Side-chain edits in an antibody Fv modelled against a bacterial anti-sigma factor antagonist

The target is a bacterial anti-sigma factor antagonist, or possibly one domain of it. The site is a largely helical surface with adjoining loops, and the binder is an antibody Fv. All structures and outcomes here are computed, with each effect judged by comparing predicted interfaces, and nothing is measured.

Target sequence: MEIITREQNSLQIISLKGRLDASTAPQLQTNFEGNIVLGNRFFILNCQGVDYVSSGGLRVLLIMTKKVRALAGGLVLSNLHPFVEDLLTMAGFNKVIPTVASEEEAINLLTKGETK

Starting design: VH: DVQLQESGPSLVKPSQTLSLTCSVTGDSVSREFLSWIRKFPGNRLEYMGFVSPDGSTIYNPSLKSRISITRDTSKNQYYLDLNSVTTEDTATYYCANFNLDYWGQGTLVTVSA VL: DIVLTQSPATLSVTPGNSVSLSCRASQSVSSGLHWYQQKSHESPRLLIKYATQSVSGIPSRFSGSGSGTDFTLSINSVETEDFGMYFCQQDEGIVVTFGGGTKLEIK

Predicted complex (target, then binder):
């Protein structure tokens, strides 16, 4: 999995390409935890390149979500493929992690002071 | 710290419904995805399924015609119903969080005539 | 279902010796293999996550290796408190599965 991180408006935008599964989820979690140590609290996970999410992937998304909530930050998923979005909805994750169609919508959501 | 505790009957007759409760205490303000797992007498573990905070469920296909997992968030309680039990459903039943790093103490349920 | 086969079923060891426990998956689970310990009358405890990663509060004598289909839990210098059951667990699928367990007992 490729992970590209950039900053915009004090938001950390993490772009993923590949599978979000147990072989790749630790890499994402390490990137996220490093950002937390640096004081970052607001994240966009751009999933345009994500074509699969396993139970192990869902576990890391839940860990990240709980951590940002505990720190009064925010995490938003953007650009989900329909199949990945259907999985998240079936598992009830769409009610716990905000999802939006684009990075621009995610930036707007997080810069309006919302922390979901 | 989050604590999980299973409760319910220790003896159930064949063909009846096994019903268990998982109570969550401690720092439980976060929305939990709650799993049920069972351990058979031969030490085999079987993941049964989970319920999300909004009530969405995913079940082990081997059980999906017989299993129901539900919740009452106002009481911080989660429920397992397993229909039409047989002696093969005798096991220790655990609740656990989604990541399976917090487990309850387990409750033994015996199914016998 | 992804079947996890653990071997040996029982392993007898003298405290102070080192052991290795095997878990084999019926298909690749990448690094999505986790190890649990369960002592008598206790709940399972996570020992190793993602095949090789340490867990806070777990003694450093526990280590994991492998990827894909073949995984090993190693216990360096077994202590008397380590006796009990050891299970592997995979999360590559949405419904997780467990191995049949290895019983670690005193020789």

Numbering is sequential along each chain. Binder residues are marked heavy or light, and unmarked residues belong to the target. The site includes a hydrophobic patch around Leu62, Phe93 and Val96, the basic residues Arg59, Lys66, Arg69 and Lys95, a loop from Arg19 to Ser23, and the start of a helix at Ser55 and Gly56. Each variant is made from, and compared with, the best design so far, called the reference.

The first variant combines heavy R31D with light S30T and is predicted to strengthen binding. Heavy Arg31, in CDR-H1, places a positive charge near Arg69, whereas aspartate forms a salt bridge with it. In CDR-L1, light Ser30 only grazes Asp21 and Ser23, while threonine, with its extra methyl group, rests against Ser23. Replacing repulsion with attraction is a plausible source of the gain, although the two contributions cannot be separated. Both edits enter the reference.

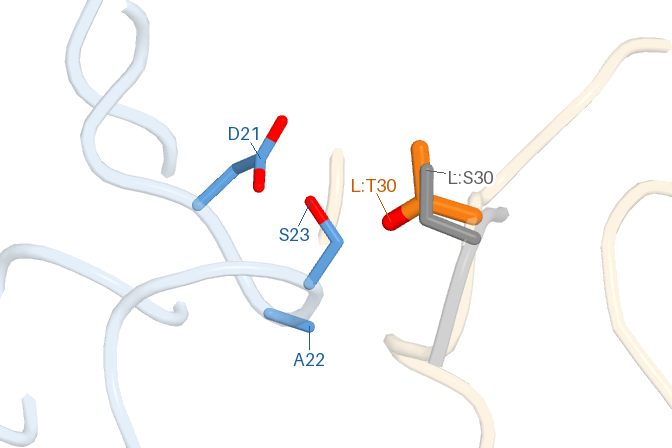
Light S30T is shown near target Asp21, Ala22 and Ser23, with the old side chain in gray, the new one in orange and target residues in blue. Only one of the repeated predictions is pictured each time, with dashes for its possible hydrogen bonds; the text follows the consensus of the predictions, so the two can differ.

Heavy F33G together with light T30R is expected to reduce affinity sharply. The complex cannot be modelled with confidence, so only the old contacts are informative. Heavy Phe33 covers Leu62, Gly92, Phe93 and Val96, and glycine has no side chain to fill that space. Arginine at light 30 also puts a long, charged group where threonine meets Ser23. Either edit could be responsible, and neither is kept.

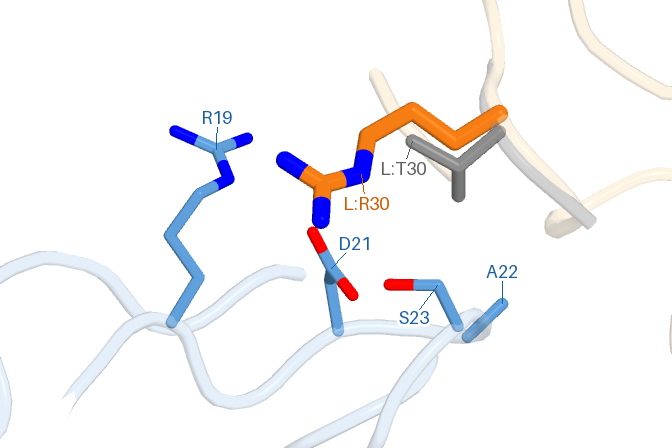
Light T30R, laid onto the earlier design's pose, is shown with target Arg19, Asp21, Ala22 and Ser23.

With heavy F98L and light I94N, predicted binding is much weaker. Heavy Phe98, in CDR-H3, lies against Leu58, Arg59, Leu62 and Phe93. Leucine retains Arg59 and Leu62 and makes a backbone hydrogen bond to Arg59, but no longer reaches the other two. Light Ile94, in CDR-L3, touches Leu87 and bonds through its backbone to Ser55, while asparagine holds no consistent contact. Neighboring contacts also shift, with heavy Phe50 moving from Ala91 to Phe93. The loss of hydrophobic packing at both positions probably outweighs the new contacts, and the pair is discarded.

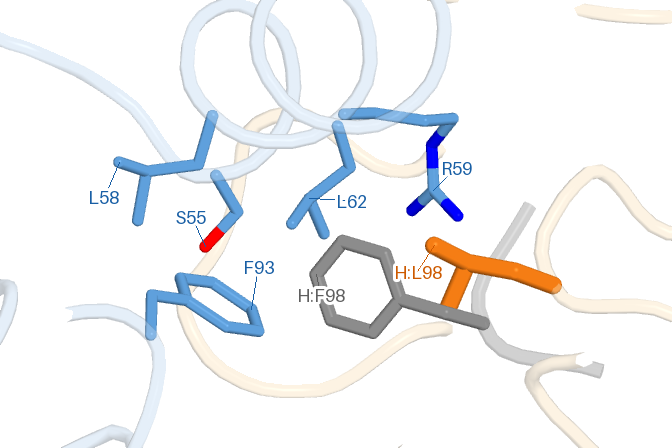
Heavy F98L is shown among target Ser55, Leu58, Arg59, Leu62 and Phe93.

The next variant carries light Q89L and light D91Q, and the predicted effect is strongly negative. No reliable binding arrangement emerges. In the reference, light Gln89 is only at the fringe of Arg59. Light Asp91 forms a salt bridge with that arginine, nestles against Ser55 and Gly56, and hydrogen bonds to both, backbone to backbone. Its richer contacts make it the likelier source of the loss, though the pair cannot establish this. The reference is unchanged.

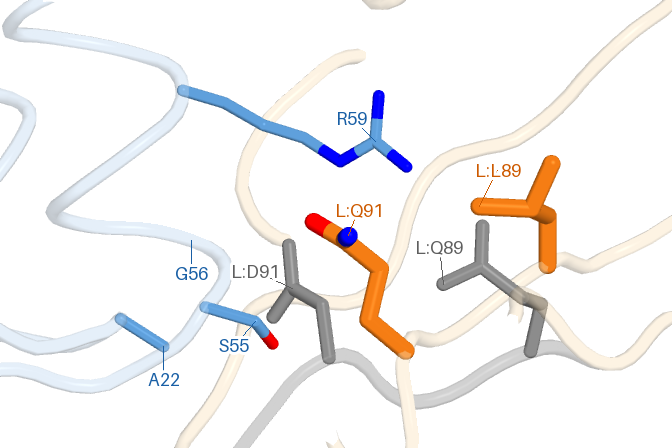
Light D91Q and Q89L are shown with target Ala22, Ser55, Gly56 and Arg59.

Light D91Q alone is also predicted to weaken binding greatly. The placement of the Fv is again uncertain, so this edit suffices to disrupt the modelled complex, and the effect of Q89L remains unknown. Glutamine cannot form the salt bridge to Arg59, and its extra length may disturb the close backbone pairing with Ser55 and Gly56. Light Asp91 is retained.

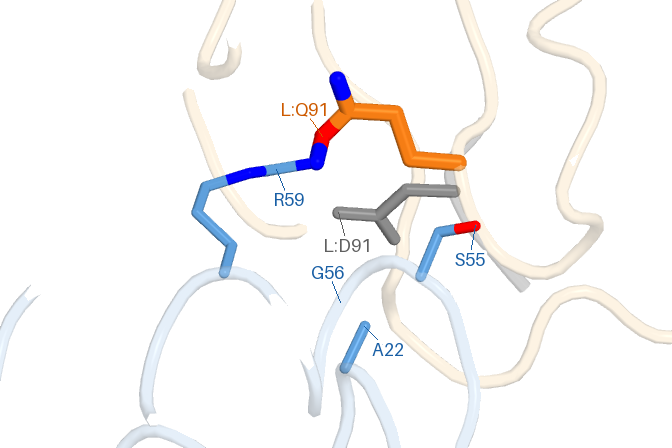
Light D91Q is shown beside target Ala22, Ser55, Gly56 and Arg59.

Further along CDR-L3, light G93S with light I94Q is expected to hurt considerably. Serine preserves the backbone hydrogen bond that light Gly93 makes to Ser55. Glutamine still touches Leu87, but gives up the bond from light Ile94 to Ser55 and forms one to the backbone of Val53. Light Ser31 also gains contact with Ser23. These exchanges do not readily explain so large a loss. The loop may need the flexibility of glycine, or Leu87 may prefer a nonpolar partner, as the asparagine variant also suggests. Neither edit is carried forward.

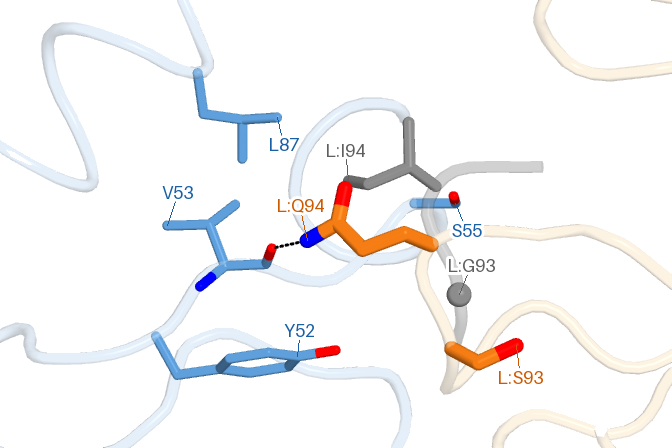
Light I94Q and G93S are shown with target Tyr52, Val53, Ser55 and Leu87.

For heavy D31A combined with heavy I58R, predicted binding is far weaker. The modelled complex is too uncertain for its contacts to be read. Alanine removes the charge that pairs with Arg69, and arginine brings a charge to CDR-H2 where heavy Ile58 lies on nonpolar Met90 and Ala91. The starting design has no salt bridge to Arg69 either, which casts some suspicion on I58R without isolating it. Both edits are dropped.

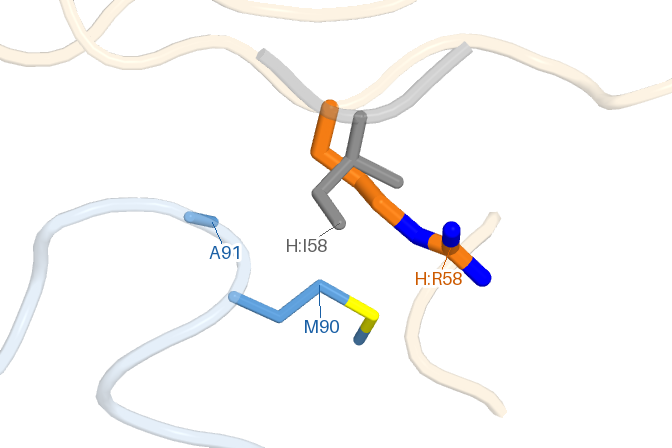
Heavy I58R is shown next to target Met90 and Ala91.

Light G32E is expected to reduce affinity by a wide margin. Light Gly32, in CDR-L1, has only a glancing contact with Ala22, and the glutamate variant yields no dependable structure of the complex. Glycine may be valuable here because it takes up so little room, while glutamate could crowd the interface or be repelled by nearby Asp21. The reference keeps the glycine.

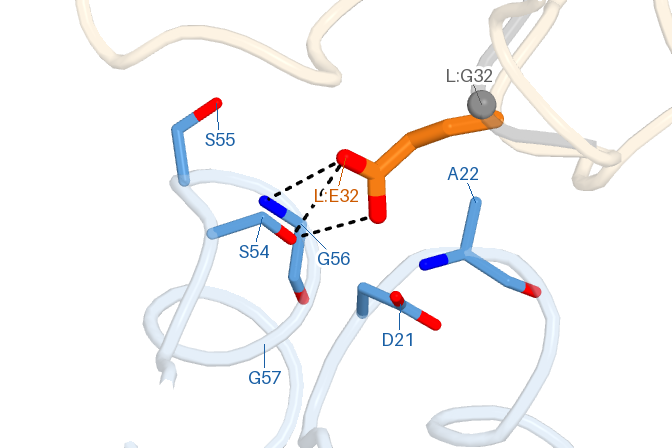
Light G32E is shown with target Asp21, Ala22 and the stretch from Ser54 to Gly57.

Heavy D31P and heavy D54L together have a large negative predicted effect. Here too the Fv has no well-defined position on the target. Proline gives up the salt bridge to Arg69 and may distort the CDR-H1 backbone, while leucine puts a purely nonpolar group where heavy Asp54 meets Lys95. The loss cannot be assigned to either edit, and the variant is set aside.

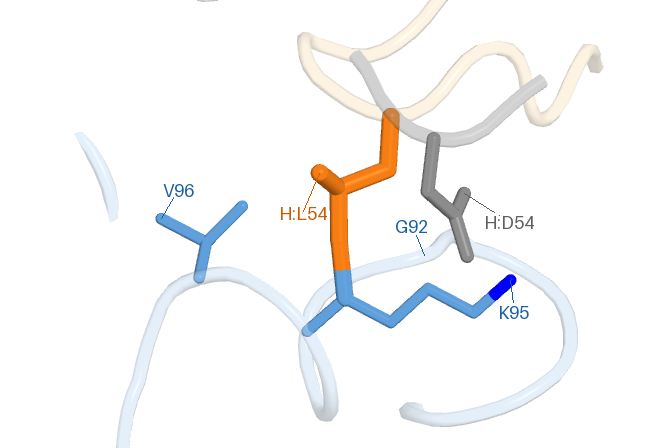
Heavy D54L is shown near target Gly92, Lys95 and Val96.

Within CDR-H2, heavy S52A plus heavy D54K is expected to enhance affinity. Alanine sits against Gly92 as serine does, and lysine lies along Lys95 as aspartate does, so the contacts do not explain the gain. A methyl group may suit the close approach to Gly92 better than a hydroxyl. Heavy Asp54 has no salt bridge with Lys95 to lose, which may be why the charge reversal is tolerated. This variant becomes the reference.

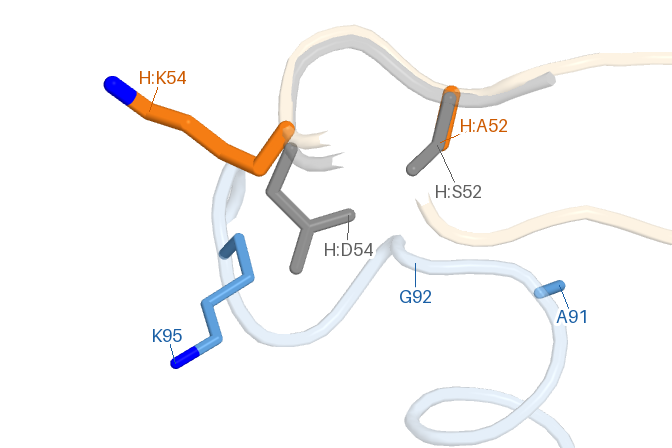
Heavy S52A and D54K are shown with target Ala91, Gly92 and Lys95.

The single edit light Q89E is predicted to strengthen binding. Light Gln89 makes no lasting contact in the current reference, whereas the similarly shaped glutamate forms a salt bridge with Arg59, joining light Asp91. New hydrogen bonds also appear from heavy Asn99 to the Arg59 backbone, from light Ser31 to the Ala22 backbone, and from the backbone of light Asp91 to Ser54. The added charge pair probably helps settle the surrounding loops onto the target. The edit is adopted.

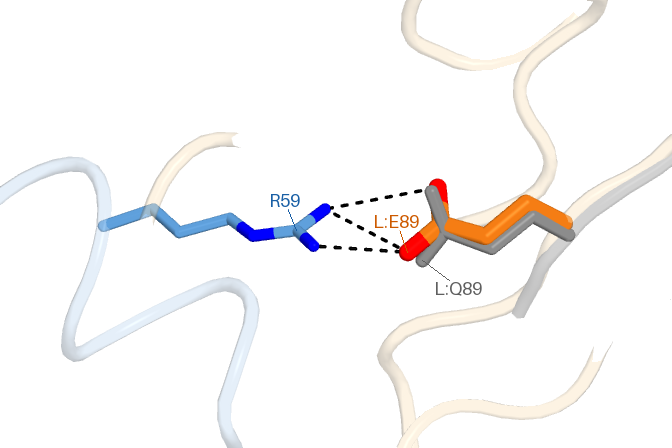
Light Q89E is shown with target Arg59.

Heavy A52H leaves predicted binding much weaker. Histidine loses the contact that alanine makes with Gly92 and lies against Lys95 and Val96 instead, while neighboring heavy Pro53 loses its contact with Val96. The ring appears too large for a space that accepts serine or alanine. Alanine stays.

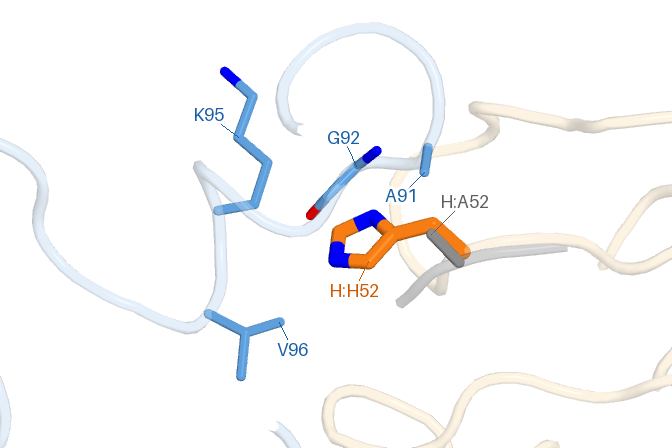
Heavy A52H is shown among target Ala91, Gly92, Lys95 and Val96.

In CDR-H3, heavy N99D is expected to reduce affinity. Aspartate still touches Arg59, but loses the hydrogen bond to its backbone and forms no salt bridge in return. A likely reason is that the asparagine amide can donate a hydrogen bond to a backbone carbonyl, which a carboxylate cannot. An acid near Arg59 thus seems useful only when placed to pair with its side chain. The edit is not kept.

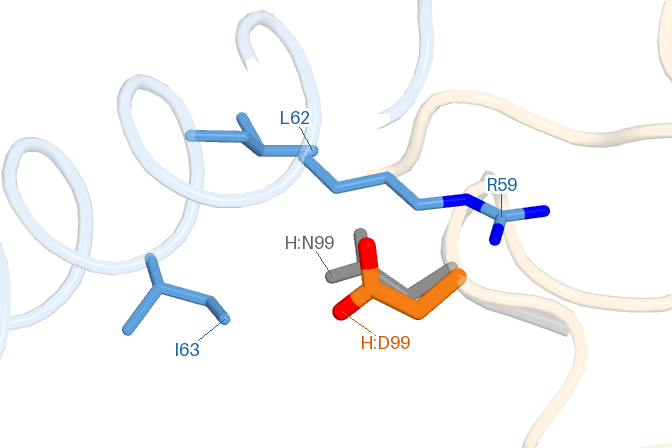
Heavy N99D is shown with target Arg59, Leu62 and Ile63.

Heavy S56G with light Y50L leaves predicted binding essentially unchanged. Heavy position 56 remains at the margin of Met90, Ala91 and Gly92. In CDR-L2, leucine keeps the contact of light Tyr50 with Ala22 but not with Pro26. Heavy Phe50 gains contact with Phe93, and the backbones of heavy Lys54 and heavy Thr57 bond to Lys95 and Met90, respectively. The hydrogen bonds from heavy Asn99 and light Ser31 disappear. These gains and losses may offset one another, and the reference stands.

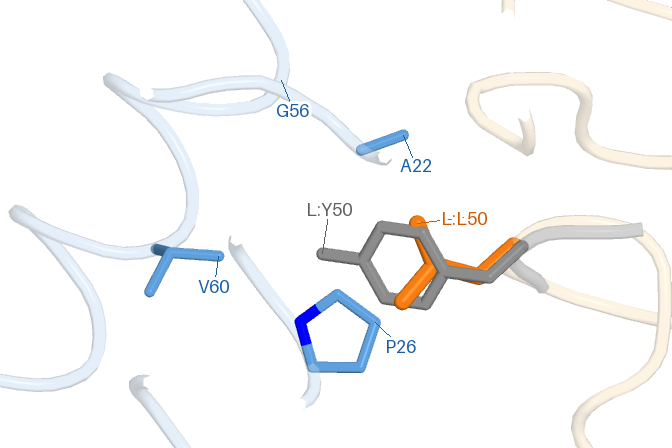
Light Y50L is shown with target Ala22, Pro26, Gly56 and Val60.

Heavy F33Y paired with heavy K54R is predicted to weaken binding substantially. Tyrosine still contacts Leu62, Phe93 and Val96 and adds hydrogen bonds to the backbones of Ala91 and Gly92, but both it and heavy Ala52 lose their packing against Gly92. Arginine meets Lys95 much as lysine does. The added hydroxyl may wedge apart a close fit, although a cost from the arginine cannot be excluded. Neither edit is retained.

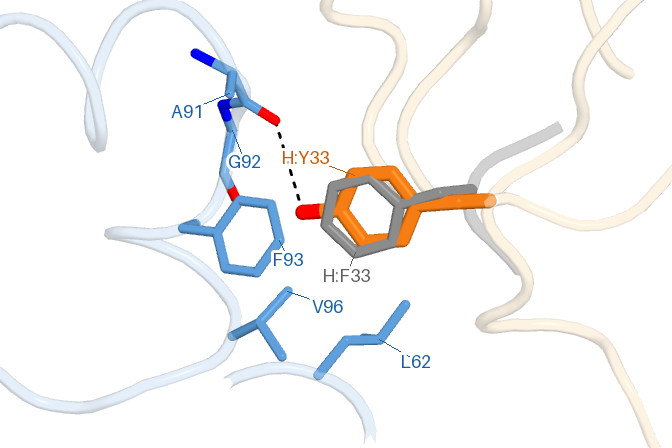
Heavy F33Y is shown among target Leu62, Ala91, Gly92, Phe93 and Val96.

The best design overall carries heavy R31D, S52A and D54K with light S30T and Q89E. Its interface is modelled with confidence, and its predicted binding is far stronger than that of the starting design.

Final design: VH: DVQLQESGPSLVKPSQTLSLTCSVTGDSVSDEFLSWIRKFPGNRLEYMGFVAPKGSTIYNPSLKSRISITRDTSKNQYYLDLNSVTTEDTATYYCANFNLDYWGQGTLVTVSA VL: DIVLTQSPATLSVTPGNSVSLSCRASQSVTSGLHWYQQKSHESPRLLIKYATQSVSGIPSRFSGSGSGTDFTLSINSVETEDFGMYFCEQDEGIVVTFGGGTKLEIK

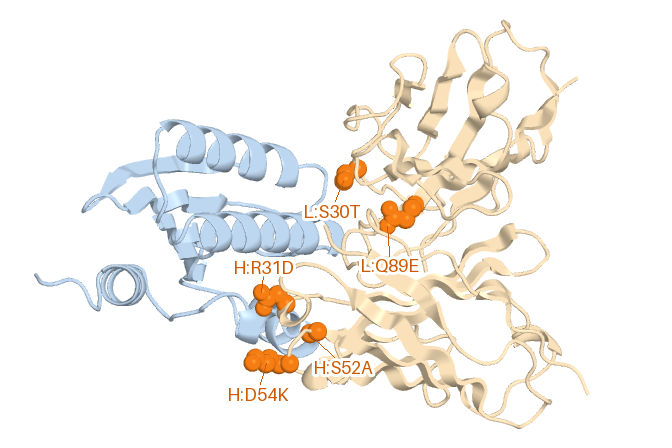
The whole final complex is shown with the target in pale blue, the binder in pale orange and the side chains that differ from the start as orange spheres.

The predictions favor a binder that pairs the target's basic residues with well-placed acids. The clearest evidence is at Arg59, held by light Glu89 and light Asp91, while heavy Asp31 and heavy Glu32 meet Arg69 and Lys66. They also favor close backbone pairing of CDR-L3 with Ser55 and Gly56, and a hydrogen-bond donor at heavy 99. The nonpolar surface appears best served by phenylalanine at heavy 33 and 98 and isoleucine at heavy 58 and light 94, although that evidence comes from paired edits. Tight positions call for small residues, namely alanine at heavy 52 and glycine at light 32. The changes to avoid, by these predictions, are bulk at those positions, loss of the aspartate at light 91, an acid at heavy 99, and polar substitutions that trade hydrophobic packing for hydrogen bonds.